# Varying a nanobody against a DUF982 protein

Our target was a DUF982 domain-containing protein from the Rhizobium/Agrobacterium group.

Target sequence: MEEKMHDRRITPSVPWRTPVYVRIGHGASEAINDAHEALHYLNVRWPTERGKKYTLACVTCANAVERRESAEVAREAFIAAAIEALILA

Starting nanobody, numbered sequentially rather than by an antibody scheme: AVQLQASGGGFVQPGGSLRLSCAASGFTGSLVSMNWFRQAPGKEREFVSEIFIFTGTEYYADSVKGRFTISRDNSKNTVYLQMNSLRAEDTATYYCAKLVVNGVTKTVSRYWGQGTQVTVSS

In silico complex, binder last:
Amino acid sequence: MEEKMHDRRITPSVPWRTPVYVRIGHGASEAINDAHEALHYLNVRWPTERGKKYTLACVTCANAVERRESAEVAREAFIAAAIEALILA
Amino acid sequence: AVQLQASGGGFVQPGGSLRLSCAASGFTGSLVSMNWFRQAPGKEREFVSEIFIFTGTEYYADSVKGRFTISRDNSKNTVYLQMNSLRAEDTATYYCAKLVVNGVTKTVSRYWGQGTQVTVSS
């Protein structure tokens, strides 16, 4: 039996054991569930005041997305950045 | 030199479609994601869509979800934004951007392209 593989794939991210909750602006808090979501927020949604923890979170989350780093290490780096940015809920 | 070129904008009637493209060249490091943003006059620039190159994971702003589709070519150096069911409120300059990681320097850079105008006439 021959089966032709579909070549369209989304490589799933490893979910964090516990979400990280952030509040960006004055809206409701948002749950961040993995390094993809974290890197999205760091890249797209983050406040303009960006310190050392922000840079480390970007690098660490990018490495986790590419499976070169533990998902939970990325979670810790993201929390540190969120504390630095005063958005941890 | 890093170059991002957004193209494909134009004038369209409400309900119509446009396809934007953005080609990237001249960068070093690993391309992590490519993005579309837009900015209407008098408004802040807003996120439209993102695609992660390694995983293919896609993100959309709520305002465009179901109407816009981000995609990439086989080389992953060009991304597209298919915009369907266009509305007057989609009128804006659309910008592409990319996120690059340099593993040697442990840095993350975001590069911006020139914008392309999309006008949806009512």

All structures and binding outcomes here were predicted by computer, not measured.

## Trial 1: V32W

Against the target, the V32W variant was predicted to perform far worse than the starting design. Val32, in the binder's CDR1, had rested against target Leu39. With tryptophan, no reliable pose emerged, perhaps because the ring needed too much room.

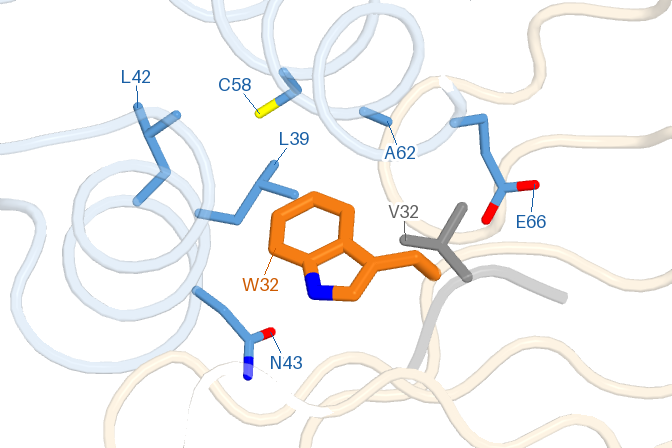
V32W near target Leu39, Ala62 and Glu66, with the old side chain gray, the new one orange and target residues blue. Here and below, any dashes link polar atoms that lie close in one sampled model; the discussion ignores those that don't recur across predictions.

## Trial 2: E50D

In silico, the E50D variant's affinity declined relative to the start. Glu50 in CDR2 had hydrogen-bonded to target His40 and Asn43. Aspartate kept the charge but shortened the reach, which may have mattered in this background, although the pose was too uncertain to tell.

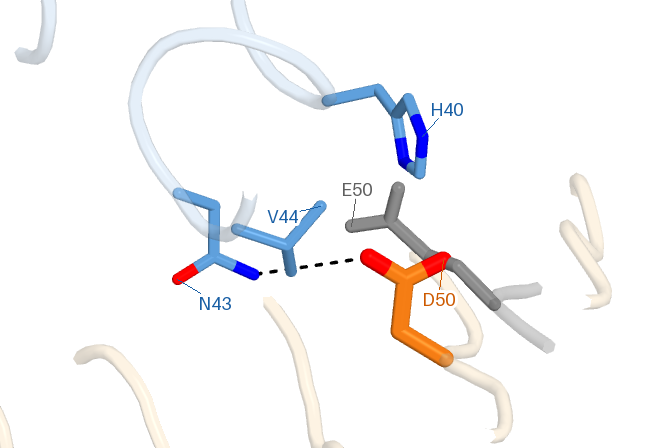
E50D beside target His40, Asn43 and Val44.

## Trial 3: Y59W and R110S

Applied together, Y59W and R110S were predicted to be detrimental to binding. Binder Tyr59 had lain against target His36, Glu37 and His40, hydrogen-bonding to the Glu37 backbone, while binder Arg110 had hydrogen-bonded to target Asn43. The variant could not be placed reliably, and we could not single out either mutation.

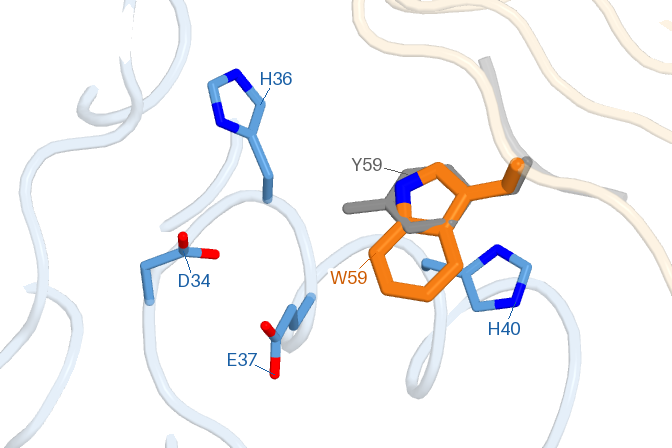
Y59W with target His36, Glu37 and His40.

## Trial 4: V108M and R110Y

V108M with R110Y greatly weakened predicted binding. In CDR3, Val108 had touched target Cys58, and Arg110 had held target Asn43. A longer methionine and a rigid tyrosine may have fitted poorly, but we had no trustworthy pose to check.

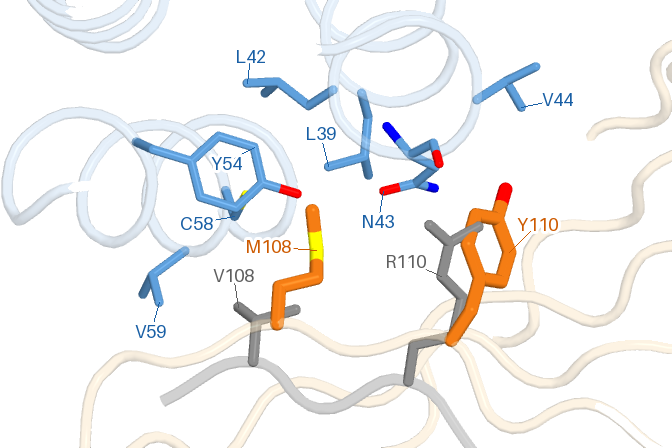
V108M and R110Y near target Asn43, Tyr54 and Cys58.

## Trial 5: V32A and L99P

The V32A and L99P variant performed worse in prediction, so the start remained the current lead. Both original side chains had met target Leu39, and binder Leu99 also reached target Asn43. Alanine offered less surface and proline could have distorted CDR3, but the binding geometry stayed unresolved.

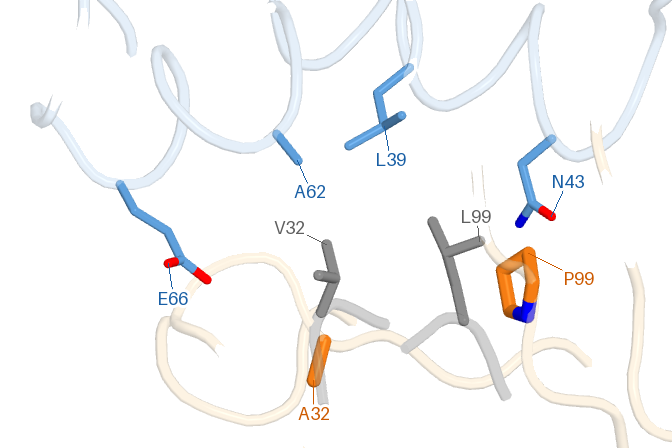
V32A and L99P, laid onto the earlier design's pose, near target Leu39 and Asn43.

## Trial 6: F54S

The F54S variant's computed affinity improved, and it became the current lead. Phe54 in CDR2 had pressed against target Glu66, whereas serine found no lasting partner in this model. Removing a greasy ring from beside a charged carboxylate plausibly helped. Elsewhere, binder Val101 gained contact with target Cys58, although binder Tyr59 lost its backbone bond to target Glu37.

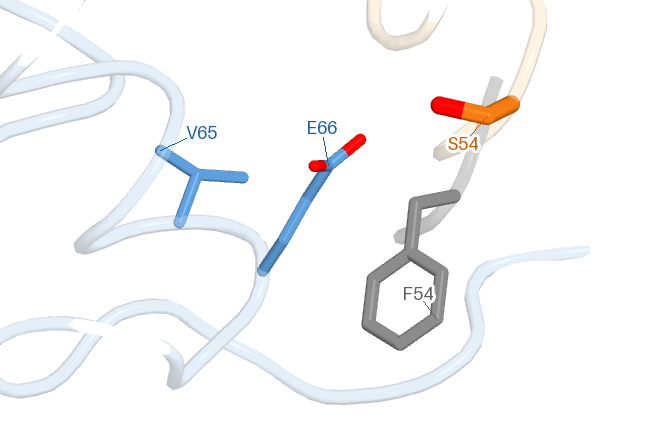
F54S beside target Val65 and Glu66.

## Trial 7: L99W

Applied to this binder, L99W was predicted to be highly beneficial, and it was carried forward with F54S. Just before this mutation, Leu99 in CDR3 had reached only target Asn43. Tryptophan spread across target Leu39, Leu42, Asn43 and Cys58, suggesting that its broad ring covered a largely nonpolar helical patch that leucine had underfilled. Binder Leu31 also picked up target Val65.

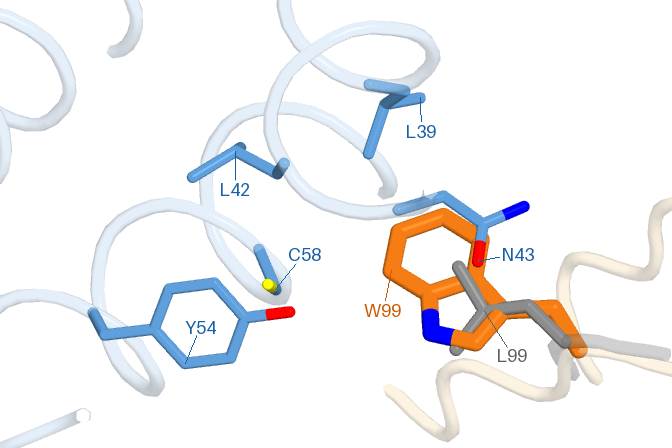
L99W among target Leu39, Leu42, Asn43 and Cys58.

## Trial 8: L31I and K106E

L31I with K106E left predicted binding essentially unchanged, and neither was kept. Binder Ile31 retained leucine's contacts with target Leu39, Ala62 and Val65 and added Glu66. Binder position 106 leaned on target Val59 with either charge, so that contact probably involved the side chain's hydrocarbon stem.

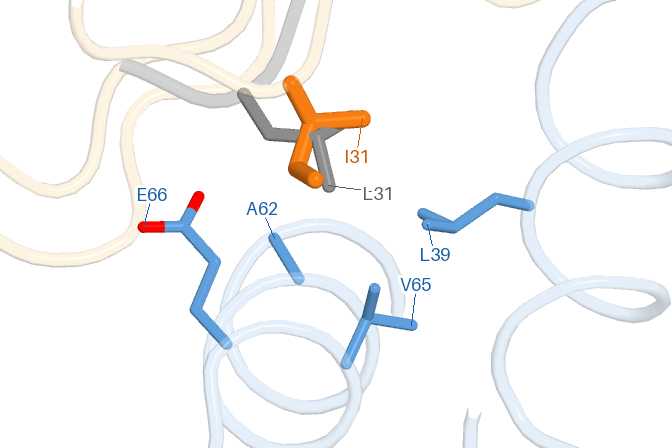
L31I with target Leu39, Ala62, Val65 and Glu66.

## Trial 9: T107S

The T107S variant was predicted to perform on par with the current lead, which stayed. Thr107 in CDR3 had only grazed target Val59, and serine made no persistent contact. Binder Leu31 and Lys106 let go of target Val65 and Val59, respectively, at no evident cost.

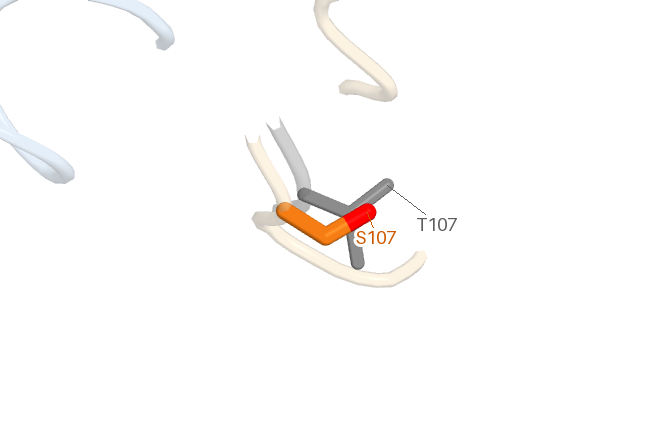
T107S, with no target residue close enough to draw.

## Trial 10: T57N

In silico, the T57N variant's affinity roughly matched the current lead's, and it was set aside. Thr57 in CDR2 had touched target His36. Asparagine kept that contact, reached target Arg9, and hydrogen-bonded to His36 and the backbone of target Ile10 and Thr11. The contacts did not explain why this richer network brought no gain.

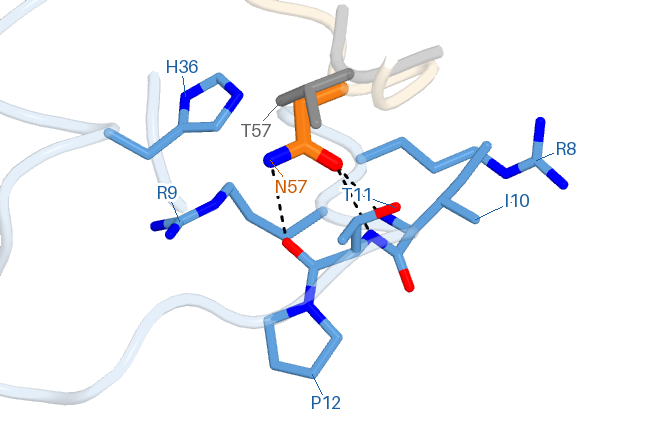
T57N near target Arg9, Ile10, Thr11 and His36.

## Trial 11: V108L

V108L was predicted to be severely detrimental to binding. Binder Val108 had sat against target Cys58, and leucine also reached Val59 and Ala62. But the pose shifted, and binder Leu31 lost target Leu39, Ala62 and Val65. The larger side chain apparently displaced the nanobody, and new contacts elsewhere did not compensate.

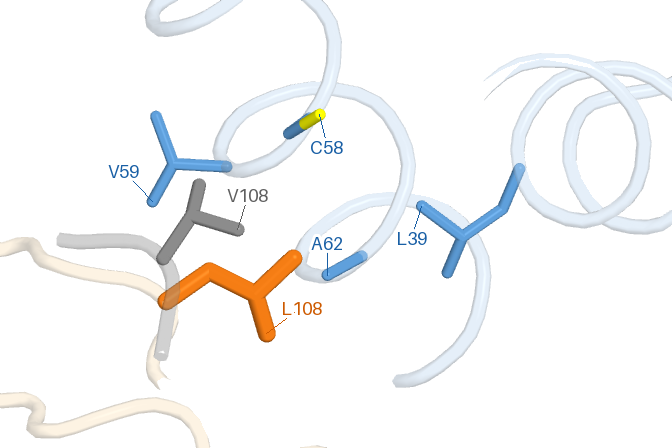
V108L near target Cys58, Val59 and Ala62, with the old binder laid onto the new pose.

## Trial 12: T55I

T55I left modelled binding about the same and was not retained. Thr55 in CDR2 had hydrogen-bonded to target His36. Isoleucine, lacking the hydroxyl, instead nestled against target Thr11, His36 and Val65. Binder Tyr59 gained a bond to the His36 backbone, so gains may have offset losses.

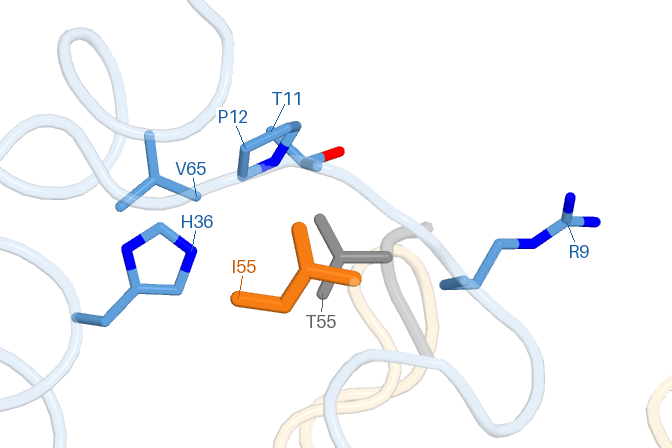
T55I with target Thr11, Pro12, His36 and Val65.

## Trial 13: W99I

Against the target, the W99I variant was expected to perform worse than the current lead. Isoleucine kept target Asn43 but gave up Leu39, Leu42 and Cys58, and binder Asn35 and Arg110 lost hydrogen bonds to Asn43. This supported the idea that the site needed a broad side chain.

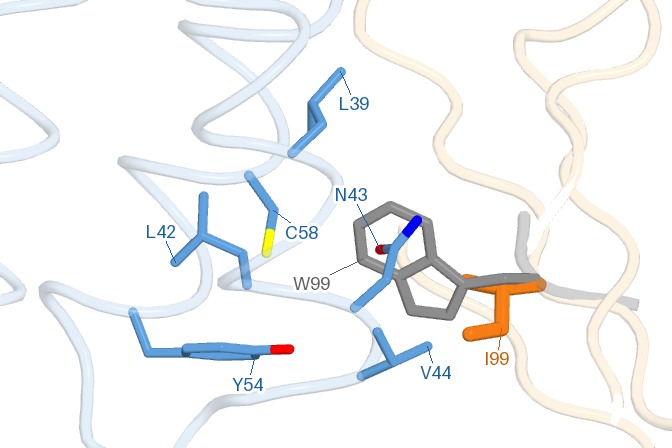
W99I among target Leu39, Leu42, Asn43 and Cys58.

## Trial 14: T57R and G103L

With T57R and G103L, computed affinity improved, and both joined the current lead. Binder Arg57 kept threonine's contact with target His36 and added a salt bridge to Asp34, in a target loop. In CDR3, Leu103 settled on target Val59, which glycine had merely brushed. Either charge pairing or nonpolar contact could have helped, but the mutations arrived together.

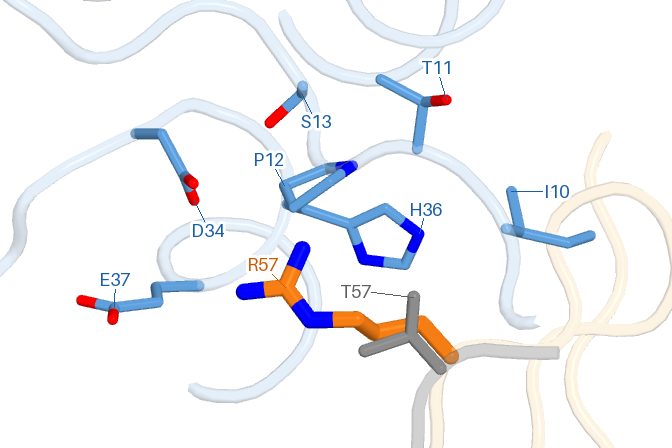
T57R near target Asp34, His36 and Glu37.

## Trial 15: L103P

Applied to this binder, L103P was predicted to be neutral, and leucine stayed. Proline traded firm contact with target Val59 for glancing ones with Val59, Asn63 and Arg68. That tolerance hinted, without proving, that binder Arg57 had mattered more in the previous trial.

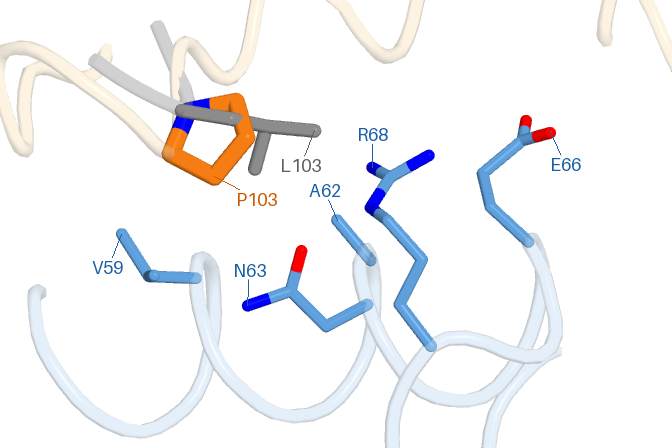
L103P beside target Val59, Asn63 and Arg68.

## Trial 16: E58T

E58T made no real difference to predicted binding and was dropped. Glu58 in CDR2 had no stable target partner, and threonine only skimmed target Asp7, as we might expect at the edge of an interface.

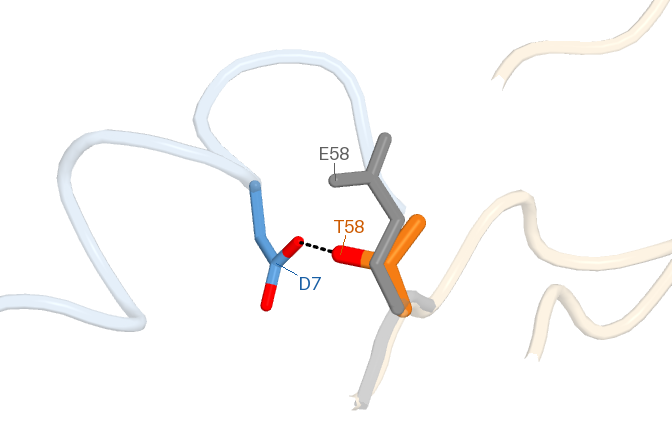
E58T with target Asp7.

## Trial 17: E50D

This time, the E50D variant performed on par with the current lead in prediction, and glutamate stayed. Aspartate hydrogen-bonded to target Asn43 but no longer to His40, and binder Asn35 lost its bond to Asn43. Binder Phe37 and Phe52 gained contacts with target Val44 and His40, respectively, possibly compensating. Compared with trial 2, the cost seemed to depend on the surrounding sequence.

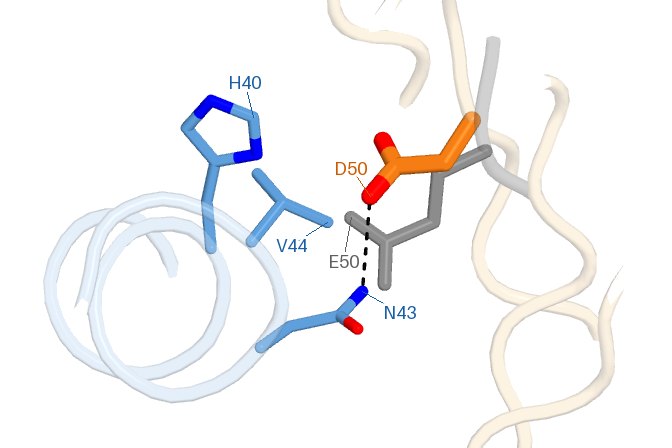
E50D near target His40, Asn43 and Val44.

## Trial 18: N102S

In silico, the N102S variant's affinity was level with the current lead's, and it was not adopted. Asn102 in CDR3 had made no consistent contact, and serine scarcely reached target Val59. Neighboring binder Leu103 swapped target Val59 for Ala62, apparently an even trade.

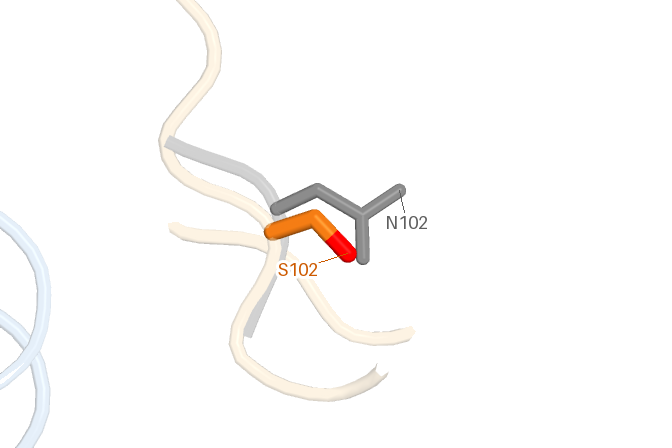
N102S, with no target residue near enough to show.

## Trial 19: W99F

W99F was predicted to be detrimental to binding. Phenylalanine held target Leu39 and Asn43 but missed Leu42 and Cys58. Binder Leu31 also lost target Leu39 and Ala62, and binder Ser33 lost its bond to target Asn43. An aromatic ring alone seemed insufficient without tryptophan's reach.

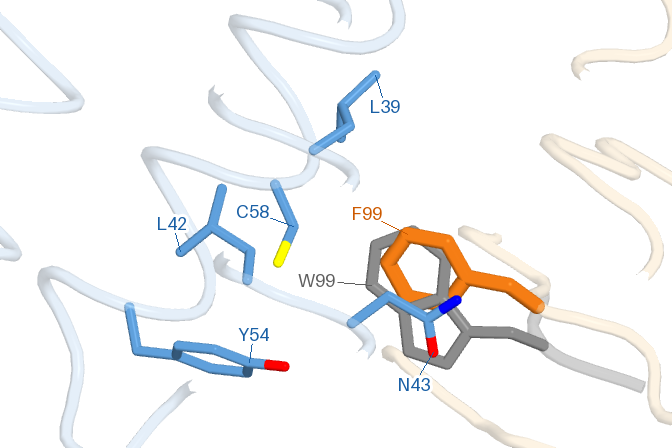
W99F among target Leu39, Leu42, Asn43 and Cys58.

## The design with F54S, T57R, L99W and G103L

The best design overall came from trial 14 and was predicted to bind far better than the start.

Its sequence: AVQLQASGGGFVQPGGSLRLSCAASGFTGSLVSMNWFRQAPGKEREFVSEIFISTGREYYADSVKGRFTISRDNSKNTVYLQMNSLRAEDTATYYCAKWVVNLVTKTVSRYWGQGTQVTVSS

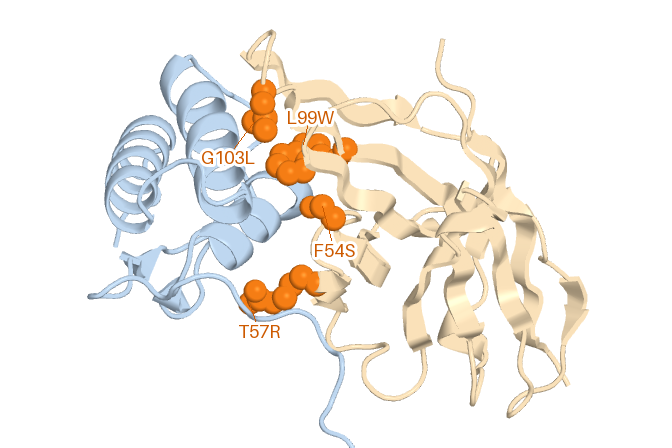
The whole final complex, with the target pale blue, the binder pale orange and side chains that differ from the start as orange spheres.

So what did this target want? Above all, the predictions favored tryptophan at binder position 99, spanning target Leu39, Leu42, Asn43 and Cys58. Nearby, the binder's Leu31, Val101 and compact Val108 covered nonpolar helical surface, while its aromatic Phe47, Phe52 and Tyr59 lined the stretch from target His36 to Val44.

The favored design also gave polar groups polar partners. Binder Ser33, Asn35, Glu50 and Arg110 hydrogen-bonded to target Asn43. Binder Arg57, introduced alongside Leu103, paired with target Asp34, and the small binder Ser54 hydrogen-bonded to target Glu66 in the final model.

The tested mutations at binder positions 55, 58, 102 and 107 changed little. The predictions argued against tryptophan at 32, phenylalanine at 54, leucine at 108 and smaller residues at 99, and less directly against replacing Arg110, which was tested only in pairs. They appeared to reward side chains that fitted the existing pose, since extra contacts alone did not ensure stronger predicted binding.